Side-chain swaps in a minibinder against a UPF0102 protein

A surface that mixes leucines and tyrosines with glutamines and basic residues makes competing demands on a binder, which must cover the nonpolar carbon without leaving polar groups cut off from both water and hydrogen-bond partners. Such a site, formed by a helix and a neighbouring loop and strands, lay on the UPF0102 protein SAMN05660691_03368 from Gammaproteobacteria. All structures and outcomes described here were computed, and none was measured.

Target sequence: MNKLGQLYEQLALAYLQRQGLQLVQQNYQCKAGEIDLVMRDSTTLVFVEVKYRASSAFGGAIAAVTAAKQQKLLRASRWYLQQHKLSDTACRLDVLAIEGQPPYQYQWIKNAITQ

Starting sequence of the 94-residue binder: MSEEERERKERALEKFVRAAERFARAKERERRGEPGGREDARIAQEELEAAVEEALDAKVSMSSFLEALKRAGLGSSEDVLIAIERVLERRARQ

Modelled complex:
Amino acid sequence: MNKLGQLYEQLALAYLQRQGLQLVQQNYQCKAGEIDLVMRDSTTLVFVEVKYRASSAFGGAIAAVTAAKQQKLLRASRWYLQQHKLSDTACRLDVLAIEGQPPYQYQWIKNAITQ
Amino acid sequence: MSEEERERKERALEKFVRAAERFARAKERERRGEPGGREDARIAQEELEAAVEEALDAKVSMSSFLEALKRAGLGSSEDVLIAIERVLERRARQ
Repeated sequence: MNKLGQLYEQLALAYLQRQGLQLVQQNYQCKAGEIDLVMRDSTTLVFVEVKYRASSAFGGAIAAVTAAKQQKLLRASRWYLQQHKLSDTACRLDVLAIEGQPPYQYQWIKNAITQ
Repeated sequence: MSEEERERKERALEKFVRAAERFARAKERERRGEPGGREDARIAQEELEAAVEEALDAKVSMSSFLEALKRAGLGSSEDVLIAIERVLERRARQ
């Protein structure tokens, strides 16, 4: 991951923490893929994909995550739950898009990726 | 990595952290509306950006920047993170 990518992930983390989420893990990697941020929203485990876009793109934040990437995220999240024995925990997959120039606009789409 | 390169990186990171702390404090004063706060924040931003440039010239990694900020209690400072981004964007245009 390049320097700008690491920076955007840190900006996303700061934003989500201000929204009340608690960090569990950054940059989880497993055989099935990787997850940018693992967060907790009260009792719900939240897997977050972070995207940066220089300007408003056609199709919004969800369109910035390809179908192939969505499937990898779903598989990686299942791997995470199994590895940590959290299969009974409520969870969701969110997308957080960081858009434009400072001050950045954050588009947070809860439950953006579903099975 | 040579001892000289390691020492250069360490010095650059120390300068960066001090500048980041000053900038974060200046931004807080600006938000409180203190007289001269906007100008103080602008000066502190320029100093921070210069420290970032020096650190990048010394080949300091982004992971090192972020770790140093976390140790200083500044890992969630959007102001500092944006200042780093400004430098990276400027260098990319060169």

In the starting model, the binder's third helix placed M62 against target K3 and Q6, and L66 against target Q6 and Q10, while S63 hydrogen-bonded to target Q6. In the following loop, the G75 backbone and S76 hydrogen-bonded to target Q10 and Q17, respectively. From the fourth helix, L81, I84, E85 and L88 lay along the target helix, I82 touched target P102 and Y104, and E78 reached target R18 and Y106. Each design was made from the incumbent, the best binder up to that point, and compared with it.

For E78->I, predicted binding to the target was far lower. The glutamate, in the binder's fourth helix, had formed a salt bridge with target R18 and a hydrogen bond with target Y106. Isoleucine can make neither, and no reliable complex emerged, suggesting that the starting binder depended on this polar anchor. The swap was discarded.

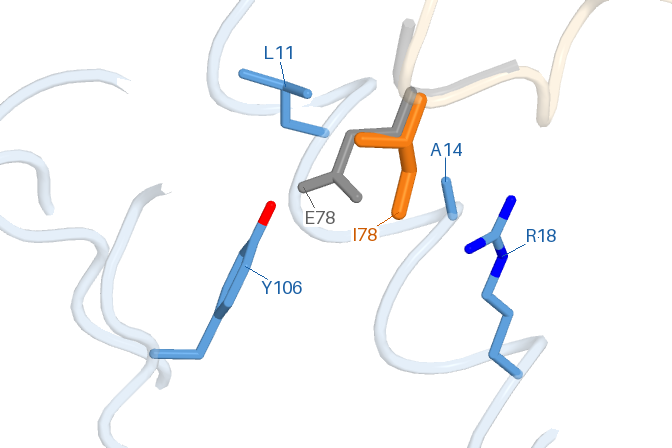
E78->I beside target L11, A14, R18 and Y106, with the old side chain in gray, the new one in orange and target residues in blue. In every panel, a dashed line is a polar contact in that particular model; the description keeps to bonds found in a majority of the models.

The binder with E85->D was expected to bind about as avidly as the incumbent. Aspartate, shorter by a methylene group, kept both the packing against target L7 and the hydrogen bond to target Y104, although binder L88 lost touch with target K3. The full reach of glutamate seemed unnecessary at this fourth-helix position, but with nothing gained the incumbent stayed.

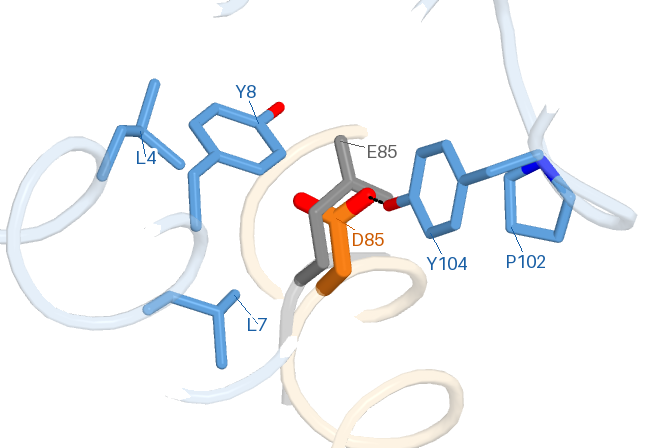
E85->D with target L4, L7, Y8, P102 and Y104.

For the M62->H variant, modelled affinity declined sharply. Methionine had stretched from the third helix across target K3 and Q6, whereas the histidine variant could not be placed on the target with confidence. A flexible, nonpolar chain may fit the carbon stems of those residues better than a rigid, polar ring. M62 was retained.

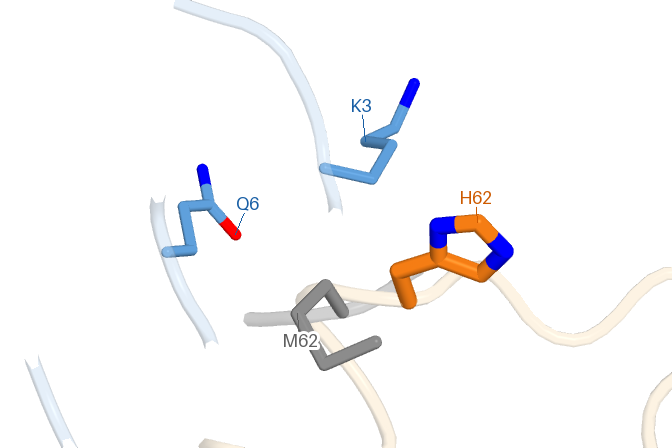
M62->H with target K3 and Q6.

According to the prediction, E78->Q made the binder much worse at holding the target. Glutamine has nearly the shape of glutamate and can still hydrogen-bond, yet the bound arrangement became uncertain. This pointed to the negative charge, paired with target R18, as important in the starting binder, and the swap was dropped.

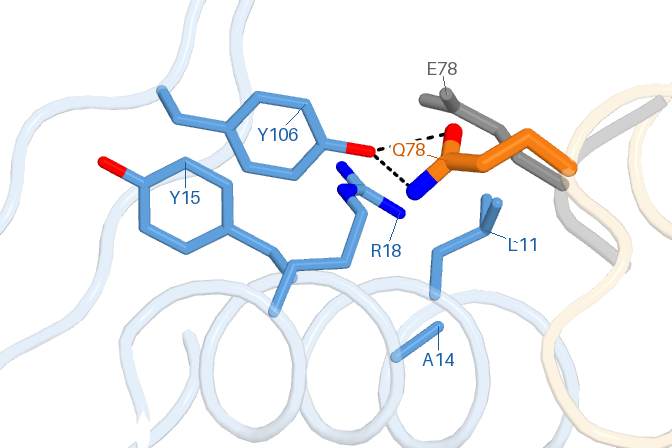
E78->Q with target L11, A14, Y15, R18 and Y106.

Following L88->N, the target was predicted to be bound far worse than by the incumbent. Leucine, late in the fourth helix, had rested on target K3 and L4, and asparagine yielded no dependable model of the complex. A smaller, polar amide probably covered this greasy patch poorly, and it is also less suited to a helix. L88 stayed.

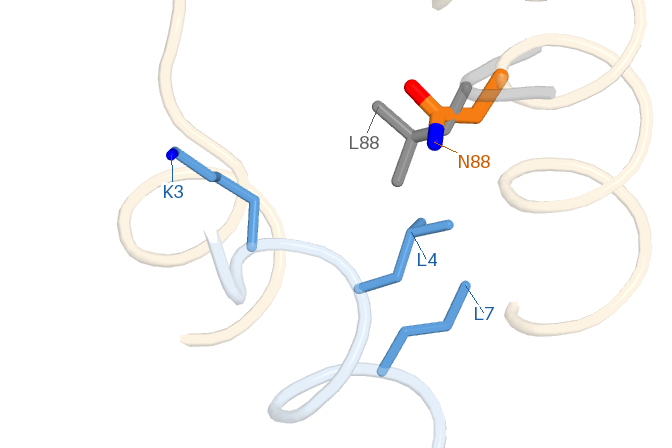
L88->N with target K3, L4 and L7.

For L66->F, computed binding was far higher. The phenylalanine kept the leucine's contacts with target Q6 and Q10 and also reached target L7, joining the third helix to the nonpolar patch already covered by the fourth. The hydrogen bonds from binder S63 to target Q6 and from the binder G75 backbone to target Q10 disappeared, so the broader packing apparently outweighed them. This design became the incumbent.

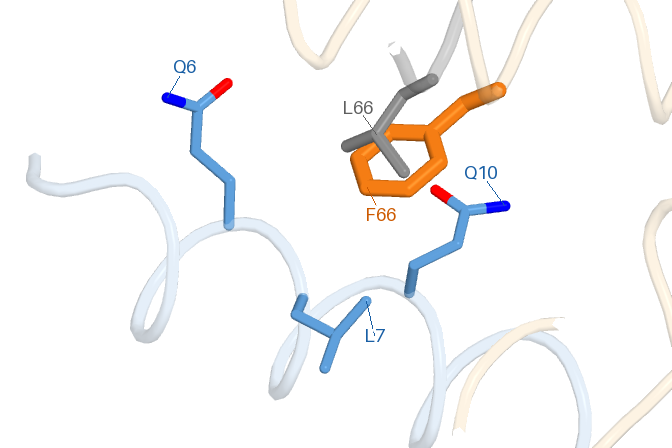
L66->F with target Q6, L7 and Q10.

The binder with E78->K/L88->Y was expected to bind far less avidly than the incumbent. In that incumbent, E78 packed against and hydrogen-bonded to target Y106, no longer forming the salt bridge, and L88 still lay on target K3 and L4. The double variant had no credible bound structure. Lysine may have been repelled by target R18, or tyrosine may have been too bulky, but the effects could not be separated. Neither swap was kept.

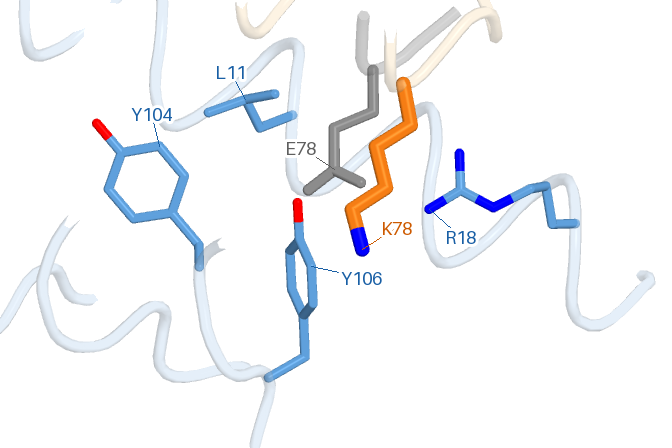
E78->K with target L11, R18, Y104 and Y106.

For the L88->W/E89->A variant, predicted affinity fell steeply. Binder L88 had covered target K3 and L4, while its neighbour E89 only grazed target L4, and no trustworthy complex formed once both were replaced. Crowding by tryptophan was a plausible cause, given how little contact E89 had made, although the alanine was not tested alone. The incumbent was unchanged.

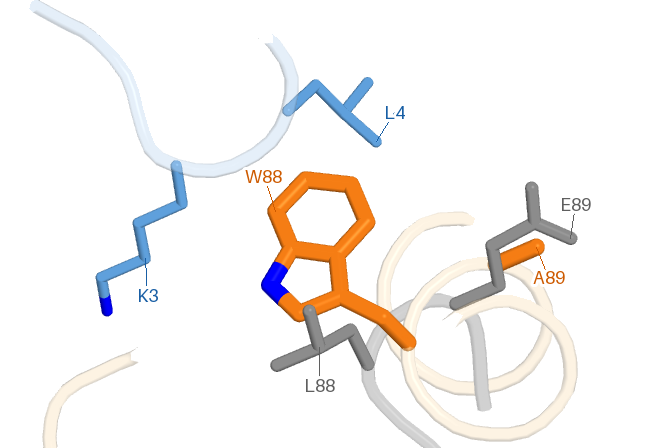
L88->W/E89->A with target K3 and L4.

According to the prediction, F66->W/E89->F made the binder worse at holding the target. The binder also sat differently. W66 left target Q6, L7 and Q10 to pack on target Q17 and R18 and hydrogen-bond to the Q17 backbone, while F89 lay on target Q101 and P102, away from the L4 that glutamate had brushed. The larger rings may have fitted the original arrangement poorly, but neither could be singled out, and both were discarded.

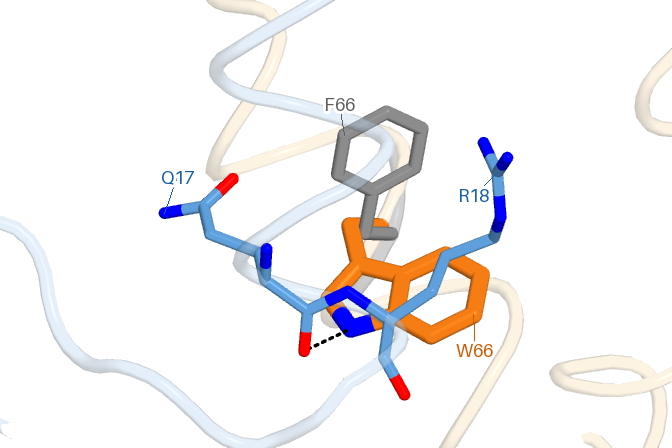
F66->W with target Q17 and R18, the old binder laid onto the new pose.

Following F66->L/S76->Y, the target was modelled as bound far worse than by the incumbent. The first swap gave up the ring that reached target L7. The second replaced a loop serine that hydrogen-bonded to target Q17 and, through a backbone interaction, to target R18. No convincing complex resulted. Since the starting binder had docked with L66, the bulky tyrosine probably added a penalty of its own. The pair was rejected.

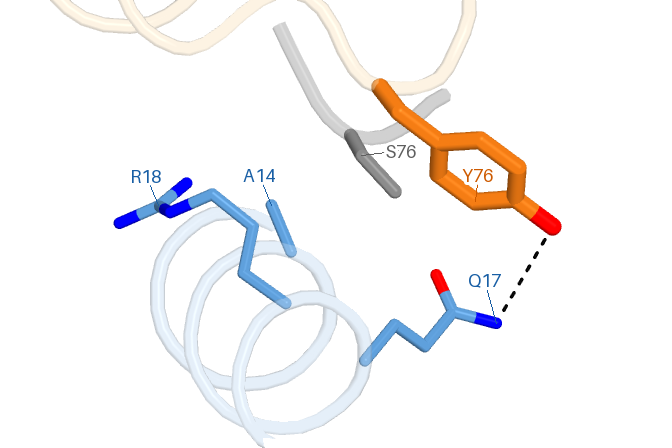
S76->Y with target A14, Q17 and R18.

For E78->I, now made in the binder carrying F66, predicted binding was again far lower. This time a complex could be modelled, with isoleucine against target A14 and R18, but the glutamate's hydrogen bond and packing with target Y106 were gone. The new nonpolar contact apparently did not compensate in this setting, and E78 remained.

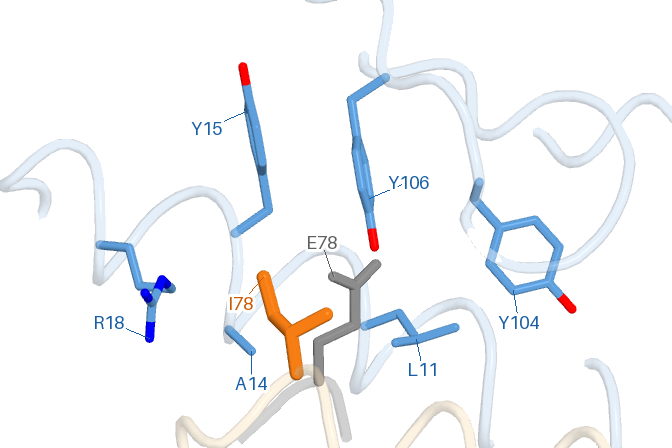
E78->I with target L11, A14, Y15, R18, Y104 and Y106.

The binder with F66->V/I82->V was expected to bind much less avidly than the incumbent. F66 had spanned target Q6, L7 and Q10, and I82, in the fourth helix, had touched target P102. With both shortened, the binder's placement was unresolved. Lost packing was a likely reason, particularly as even leucine had been inferior to phenylalanine at position 66, but the share of each valine was unknown. Neither was carried forward.

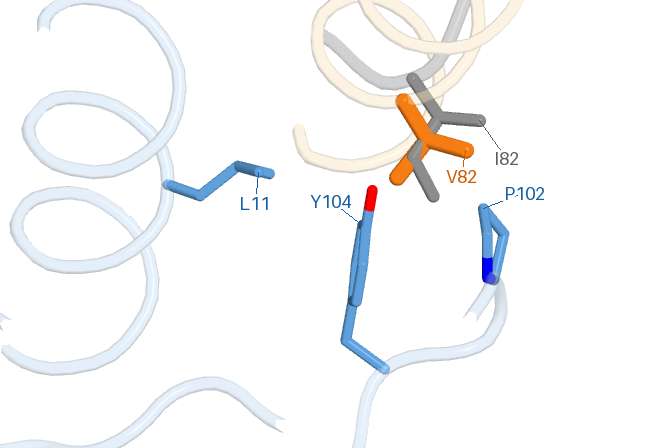
I82->V with target L11, P102 and Y104.

For the E85->G variant, computed affinity improved greatly. The glutamate had packed on target L7 and hydrogen-bonded to target Y104, whereas glycine only skimmed target L4 and L7, so the contacts alone did not explain the gain. Removing the side chain may have let the helix settle more comfortably, or spared the cost of stripping water from a carboxylate beside leucines. Either would fit the neutral result with aspartate, which kept the charge and much of the bulk. G85 joined F66 in the new incumbent.

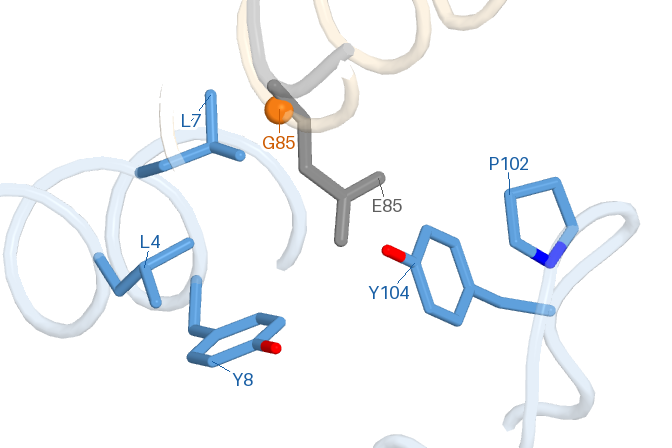
E85->G with target L4, L7, Y8, P102 and Y104.

According to the prediction, E78->I/I82->D made the binder better at holding the target. I78 gave up target Y106 and packed on target A14, Y15 and R18, while D82 lay against target P102 and P103, where isoleucine had touched P102 and Y104. Elsewhere, binder R86 gained contact with target P102, and binder E89 formed a hydrogen bond to target Y104. The fourth helix thus appeared to have adjusted against the target loop. Because E78->I alone had been harmful in both earlier backgrounds, its acceptance here may have depended on D82, G85 or both. The two swaps were kept together in the new incumbent.

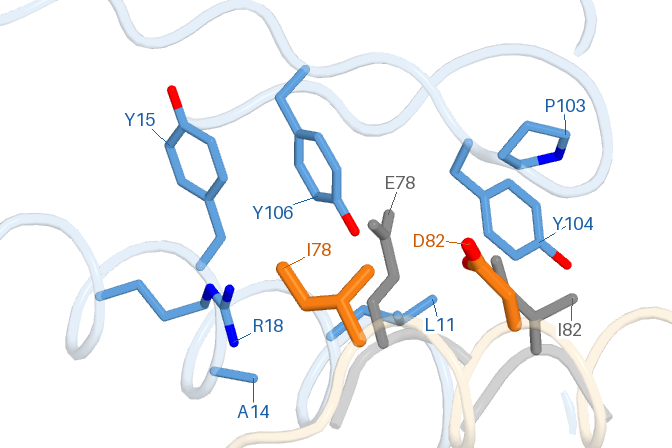
E78->I/I82->D with target L11, A14, Y15, R18, P103, Y104 and Y106.

Following R86->M, the target was predicted to be bound about as well as by the incumbent. Methionine packed on target P102 just as arginine had, which suggested that this fourth-helix contact used the side chain's carbon stem and had little need of its charge. The incumbent kept R86.

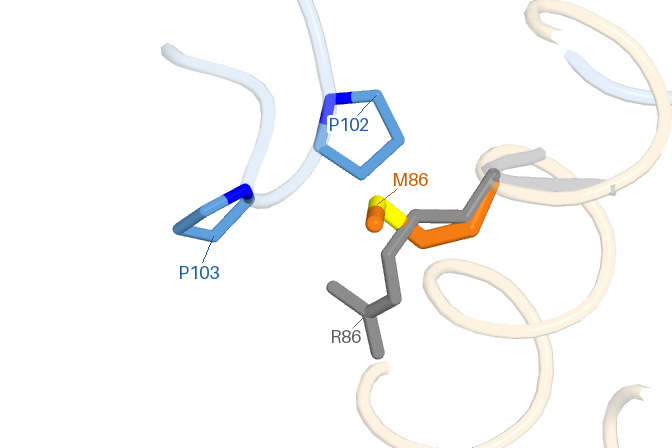
R86->M with target P102 and P103.

For L81->A, modelled binding was far lower. Leucine had projected from the fourth helix onto target L7, Q10 and L11, but alanine reached only L11, and the hydrogen bond from binder S76 to target Q17 was also lost. The truncation probably left a gap in the middle of the interface and loosened the adjoining loop. L81 was retained.

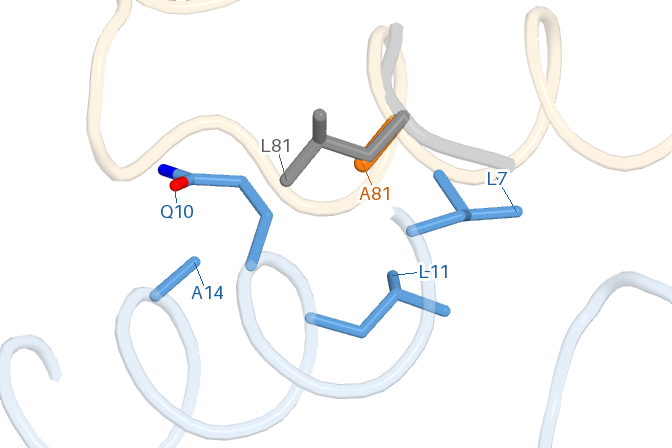
L81->A with target L7, Q10, L11 and A14.

The best design overall carried L66->F/E78->I/I82->D/E85->G. It was predicted to bind far better than the starting binder, with a confidently modelled interface.

Final sequence: MSEEERERKERALEKFVRAAERFARAKERERRGEPGGREDARIAQEELEAAVEEALDAKVSMSSFFEALKRAGLGSSIDVLDAIGRVLERRARQ

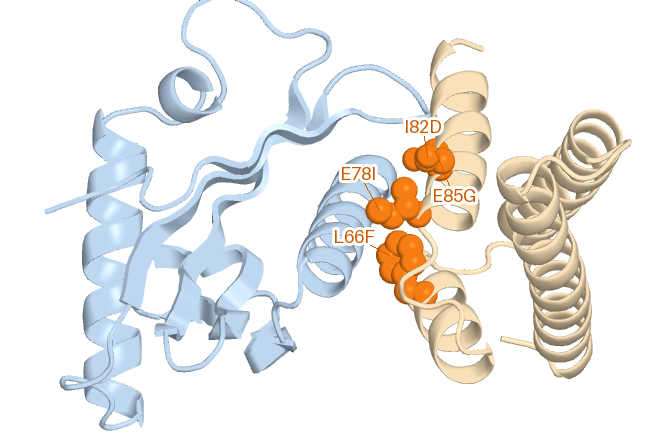
The whole final complex, with the target in pale blue, the binder in pale orange and side chains that differ from the start as orange spheres.

The predictions favored a binder that covered the target helix around L7 with well-fitted nonpolar side chains: phenylalanine at binder position 66 over target Q6, L7 and Q10, leucine at 81 over target L7, Q10 and L11, and methionine at 62 and leucine at 88 near target K3. Binder L56 and I84 added packing but were never varied. Glycine was preferred to either acid at position 85, and serine at 76 supplied a hydrogen bond to target Q17. Position 78 depended on its surroundings, with glutamate favored until isoleucine arrived together with D82 in a binder carrying G85. In that arrangement, binder D82 and R86 met the target's proline loop and binder E89 bonded to target Y104, with methionine serving equally at 86. The predictions argued against alanine at 81, histidine at 62, asparagine at 88 and replacing E78 alone in binders that still had E85. Less certainly, because they came only in paired swaps, they also disfavored large aromatics at 76 and 88, and tryptophan or valine at 66.